A surface that mixes acidic side chains with aromatic rings asks two things of a binder: polar groups must find partners to replace the water they lose, and nonpolar groups must fit closely without stranding a charge. That was the problem posed by this site on a GNAT family N-acetyltransferase from Erysipelothrix. All structures and binding outcomes here were computed, and none was measured in an assay.

The target sequence: MIRYMEIPEIDQVMEIWLKCNLEVHSFVDAAFWNDNYDSVKEMMEHANIYVSVEDGVIEGFAGVMEGYYLAGIFVSNDSRNKGIGKELLDYIKTRYDELTLNVYDQNTRAQSFYKREGFVVVETHNDGPTEHTMVWPEVL

The starting binder, a nanobody: QVQLVESGGGLVQAEGSLRLSCLVSGDVLRVRDMGWYRQAPGKQREFVARIDVAGLAKYADSVRGRFTISKDNSKKTLYLQMGSLQPEDTAVYYCRLRSRGDYWGQGTQVTVSS

Residues are numbered sequentially along each chain, not by an antibody scheme. At the start, the binder's CDR1 lay against the target's Y68, E98, T100 and H125. CDR2 reached strand residues Y69, Y104 and E131 and a helix bearing F32 and N36, while CDR3 offered arginines to the target's E98 and E123.

With V31Y in CDR1 and R50V and A54L in CDR2, predicted binding fell sharply. Binder V31 had hydrogen-bonded through its backbone to the target's Y68, R50 had paired with the target's E131, and A54 had only grazed the target's M43, M65 and Y69. No reliable pose emerged, so lost charge pairing could not be told apart from crowding by the larger side chains.

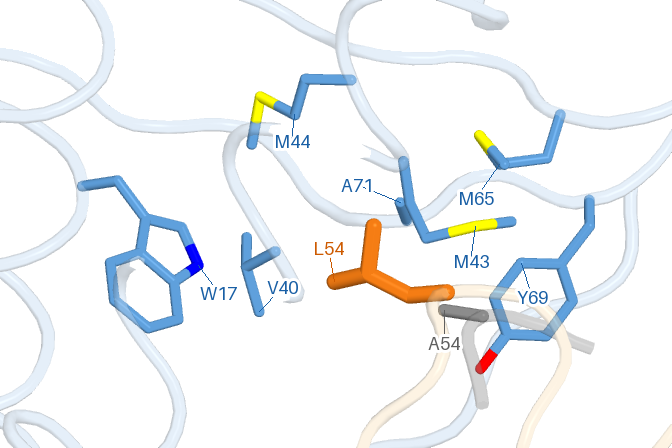
A54L is shown near the target's M43, M65, Y69 and A71, with the old side chain gray, the new one orange and target residues blue. In every panel, a dashed line is a polar contact in that particular model; the text follows the consensus of the predictions, so the two can differ.

The V53P design, altered in CDR2, was predicted to perform on par with the starting binder, which remained the best design so far. Proline rested on the target's Y69 as valine had. Binder D52 and A54 also settled against that ring, while R100 lost its salt bridge to the target's E98. The loop apparently tolerated a more rigid residue here.

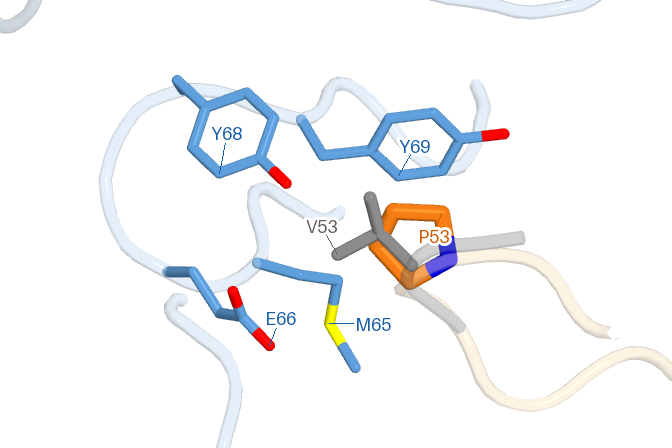
V53P is shown with the target's M65, E66, Y68 and Y69.

Next came V31T, A54V and K58L, which together reduced predicted binding. Binder T31 kept the backbone bond to the target's Y68, and V54 nestled against the target's M65, Y69 and A71. In CDR2, L58 touched the target's F32 but gave up lysine's contact with Y104 and salt bridge to E131. The added nonpolar contact may not have repaid the polar losses, which included binder D52's hydrogen bond to the target's Y69.

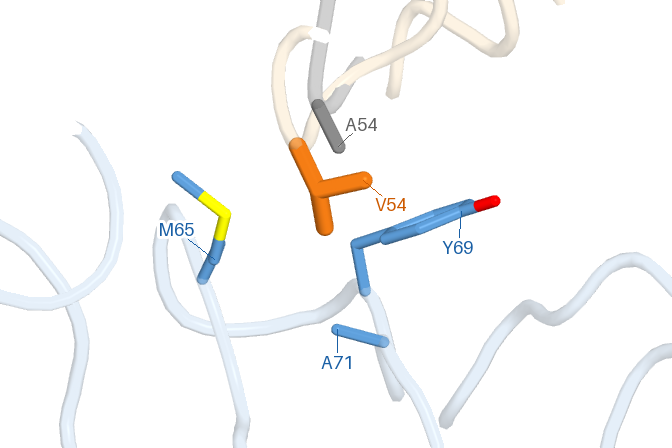
A54V is shown with the target's M65, Y69 and A71.

Carrying R30P, R50G and K58R, the binder was severely impaired in predicted binding. In CDR1, P30 still lay on the target's Y68 but could not replace arginine's salt bridges to D97 and E98. Binder G50 made no lasting contact, and R58 paired with the target's D127 instead of E131. That left E131 without either former basic partner, a plausible cost on so acidic a surface.

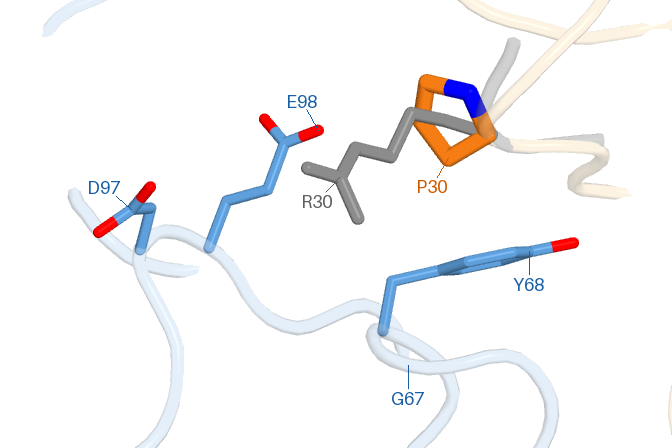
R30P is shown with the target's G67, Y68, D97 and E98.

With R32Y and D33L in CDR1 and V53M in place, predicted binding rose, and this became the best design so far. Binder Y32 kept arginine's contacts with the target's T100 and T133, adding a hydrogen bond to E123 and a backbone bond to N102. Binder L33 leaned on the target's H125, where aspartate had hydrogen-bonded, and M53 stayed on the target's Y69. Removing a negative charge near an acidic patch may have helped, but no swap could be credited alone.

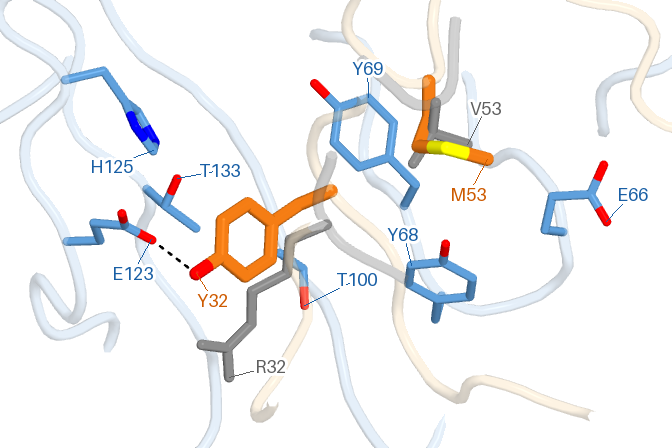
R32Y and V53M are shown with the target's Y68, Y69, T100, E123, H125 and T133.

The design with V31T, L33P and R50K was predicted to perform far worse than this new best, and it had no dependable pose. Binder R50 had been bonding to the backbone of the target's D127 and P129 while pairing with E131. Lysine keeps the charge but lacks arginine's broad array of hydrogen-bond donors. Proline could also have distorted CDR1 where L33 had met the target's H125.

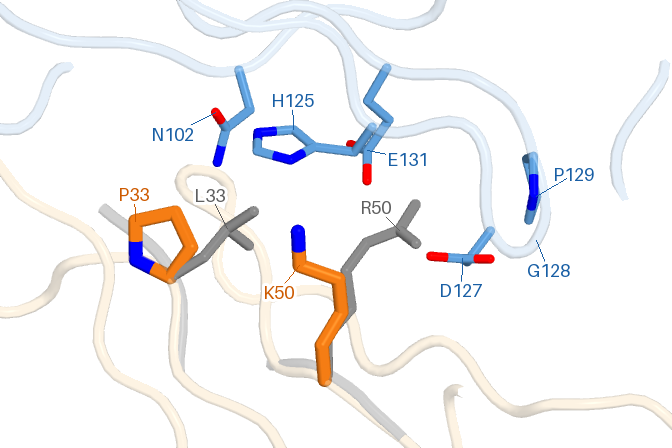
R50K and L33P are shown with the variant laid onto the earlier design's pose, near the target's H125, D127, P129 and E131.

For Y32G alone, the prediction was a steep loss of binding. Binder Y32 had lain across the target's T100, E123 and T133, and without it no convincing pose was found. Glycine can in principle make the same backbone bond to the target's N102, so the side chain probably mattered by filling space or steadying the loop.

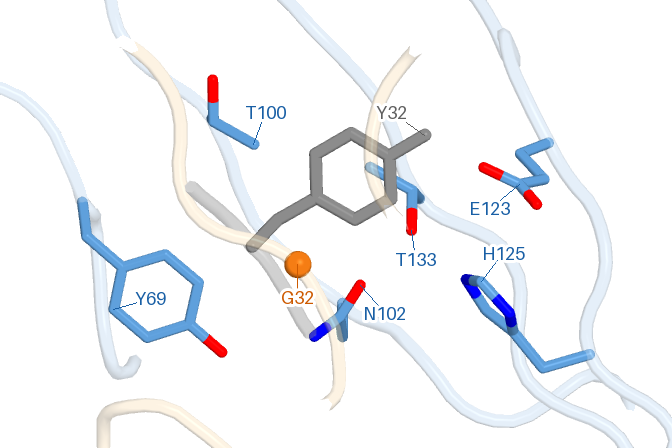
Y32G is shown with the target's Y69, T100, N102, E123, H125 and T133.

Carrying V31T, R50I and the CDR3 swap R100K, the binder was much weaker in predicted binding. Binder T31 traded the backbone bond to the target's Y68 for contacts with Y69 and T133. Binder K100 touched the target's E123 instead of pairing with E98. I50 found no stable partner, as might be expected of a short hydrocarbon replacing an arginine that had reached carbonyls and a carboxylate.

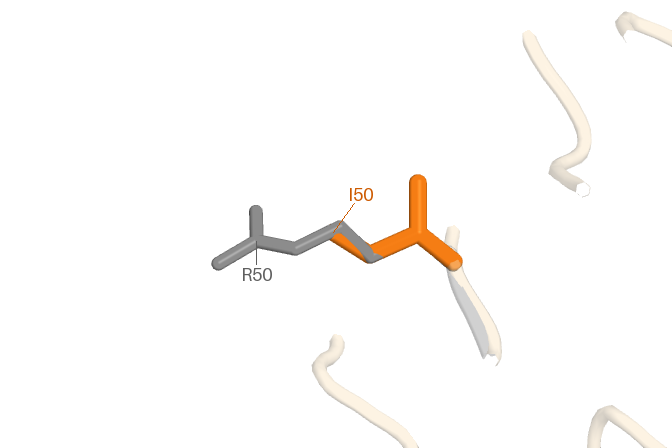
R50I is shown with the old binder laid onto the new pose and no target residue close enough to draw.

With V31L, Y32F and the CDR2 swap L56I in place, predicted binding dropped steeply. Each looked conservative, yet no trustworthy pose remained. Phenylalanine lacked the hydroxyl that could bond to the target's E123, and isoleucine changed the shape that had fitted against the target's F32 and N36. Leucine might have disturbed the binder's backbone at the target's Y68. The causes could not be separated.

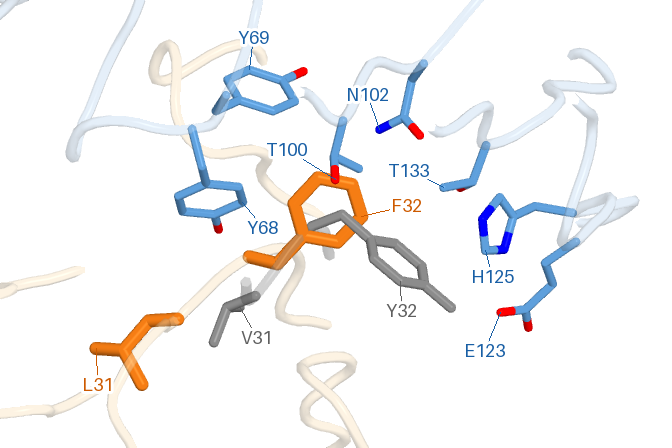
Y32F and V31L are shown with the target's Y68, Y69, T100, N102, E123 and T133.

The R30Y, Y32R and R50K design was predicted to perform far below the best design so far. Binder Y30 touched the target's Y68 and E98 but made no salt bridge. Binder R32 met the target's T100 and T133 without bonding to N102 or E123. K50 retained the pairing with the target's E131 but lost the backbone bonds to D127 and P129, suggesting that charge alone did not reproduce arginine's role.

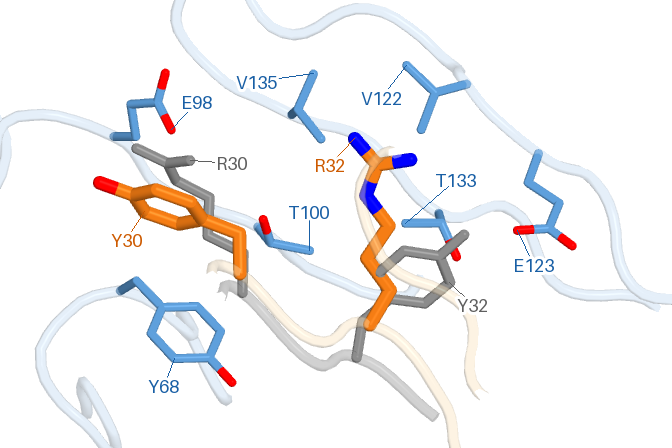
Y32R and R30Y are shown with the target's Y68, E98, T100, E123 and T133.

K58Y was tried alone, enhanced predicted binding and was carried forward. Like lysine, tyrosine contacted the target's Y104 and P129 and hydrogen-bonded to Y104. It gave up the salt bridge to the target's E131 but reached F32, while binder L56 gained contact with the target's W33. A ring with a polar tip seemed well suited to this aromatic corner. The earlier leucine had also reached the target's F32, but without holding Y104.

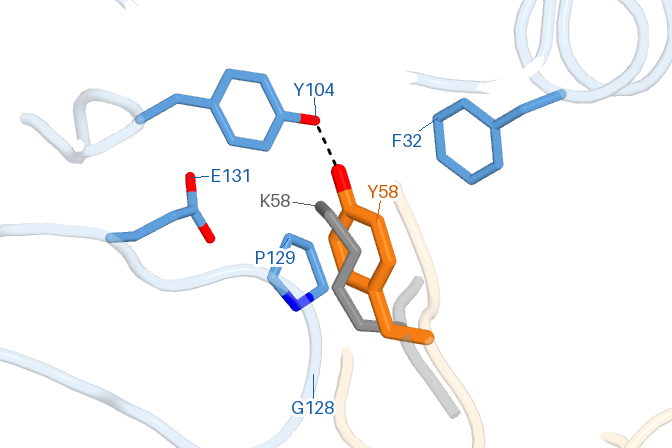
K58Y is shown with the target's F32, Y104, G128, P129 and E131.

Carrying R30Y as its only new swap, the binder was greatly impaired in predicted binding. Arginine had rested on the target's Y68 and paired with E98, whereas tyrosine lay against M65, E66 and Y69 in a shifted pose. Binder V31 and Y32 lost their backbone bonds to the target's Y68 and N102. R30 therefore probably helped hold all of CDR1 in register.

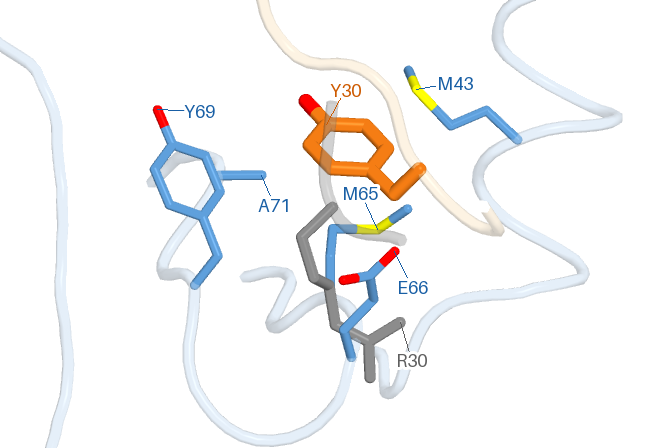
R30Y is shown with the old binder laid onto the new pose, near the target's M43, M65, E66, Y69 and A71.

With V31I, Y32K and the CDR3 swap R98G in place, predicted binding fell a long way. The backbone bonds to the target's Y68 and N102 survived. Binder K32 formed a salt bridge with the target's E123 but lost tyrosine's contacts with Y69, T100 and H125. Binder G98 no longer reached the target's E123. Thinner packing and a looser CDR3 were both possible causes.

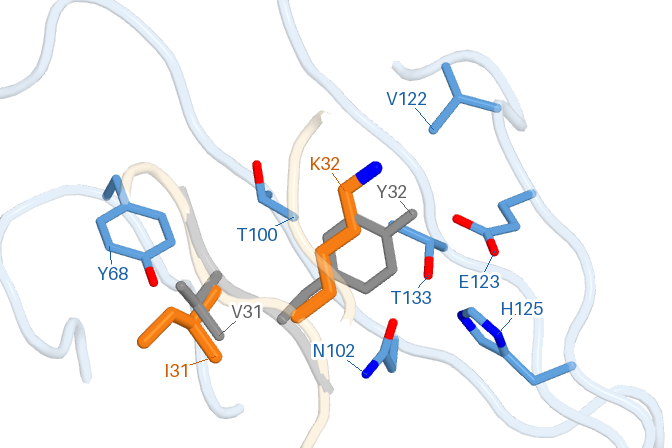
Y32K and V31I are shown with the target's Y68, T100, N102, E123, H125 and T133.

The L29R, Y32R and M53P design was predicted to outperform the best design so far, and replaced it. In CDR1, neither residue at 29 made a lasting contact, and P53 took methionine's place on the target's Y69. This time binder R32 kept the backbone bond to the target's N102 and paired with E123, while binder R98 gained a hydrogen bond and packing with the target's H125. Lysine at 32 had made the same contacts in a much poorer design, so those alone did not explain the gain.

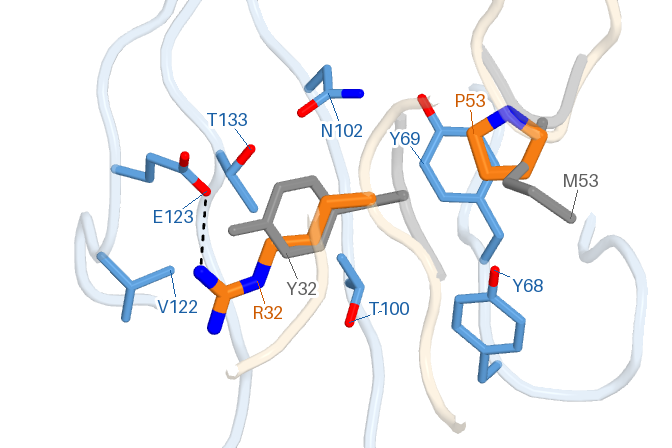
Y32R and M53P are shown with the target's Y68, Y69, T100, N102, E123 and T133.

For R98S, the prediction was essentially unchanged binding, and the swap was not kept. Serine hydrogen-bonded to the target's E123 but lost arginine's contacts with H125. Binder R96 formed a salt bridge to that same glutamate, perhaps compensating.

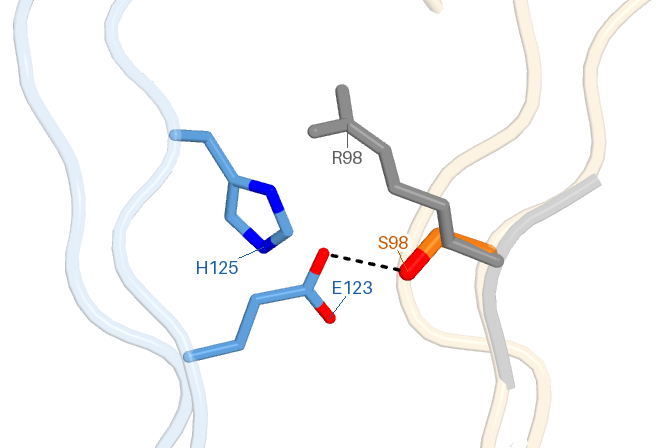
R98S is shown with the target's E123 and H125.

The best design overall was thus the one produced by L29R, Y32R and M53P. It differed from the start by L29R, D33L, V53P and K58Y, with position 32 back at arginine. Its modelled interface was confident, and its predicted binding was far better than the starting binder's.

The final sequence: QVQLVESGGGLVQAEGSLRLSCLVSGDVRRVRLMGWYRQAPGKQREFVARIDPAGLAYYADSVRGRFTISKDNSKKTLYLQMGSLQPEDTAVYYCRLRSRGDYWGQGTQVTVSS

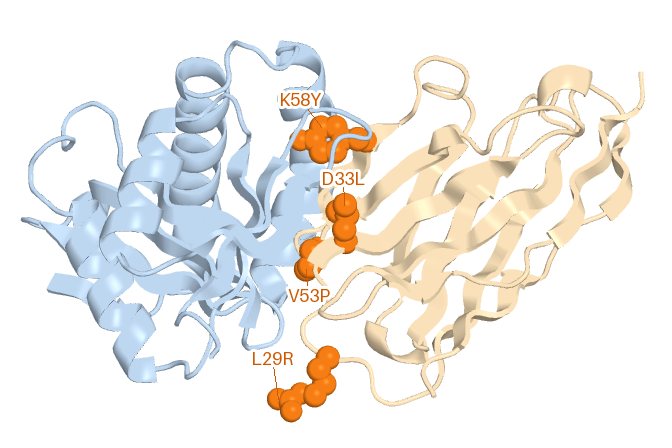
The whole final complex is shown with the target pale blue, the binder pale orange and side chains that differ from the start as orange spheres.

The predictions favored a binder that met this target's acids with arginines and its rings with close packing. Single swaps gave the clearest support for R30 opposite the target's E98, tyrosine at 58 among the target's F32, Y104 and P129, and a substantial side chain at 32. Tyrosine or arginine served at 32 in the improved designs, bonding to the target's E123 and, through the backbone, to N102. Binder R50, facing the target's D127, P129 and E131, and V31, facing Y68, also looked worth keeping: every design replacing either fared worse, although always with other swaps present.

The best model also placed binder L33 on the target's H125 and L56 against the target's F32 and N36. There was latitude at binder position 53, where valine, methionine and proline all packed on the target's Y69, and at 98, where serine sufficed. The predictions argued against tyrosine at 30, glycine at 32 and, less directly, stripping polar partners from the target's acidic loop around D127 and nearby E131.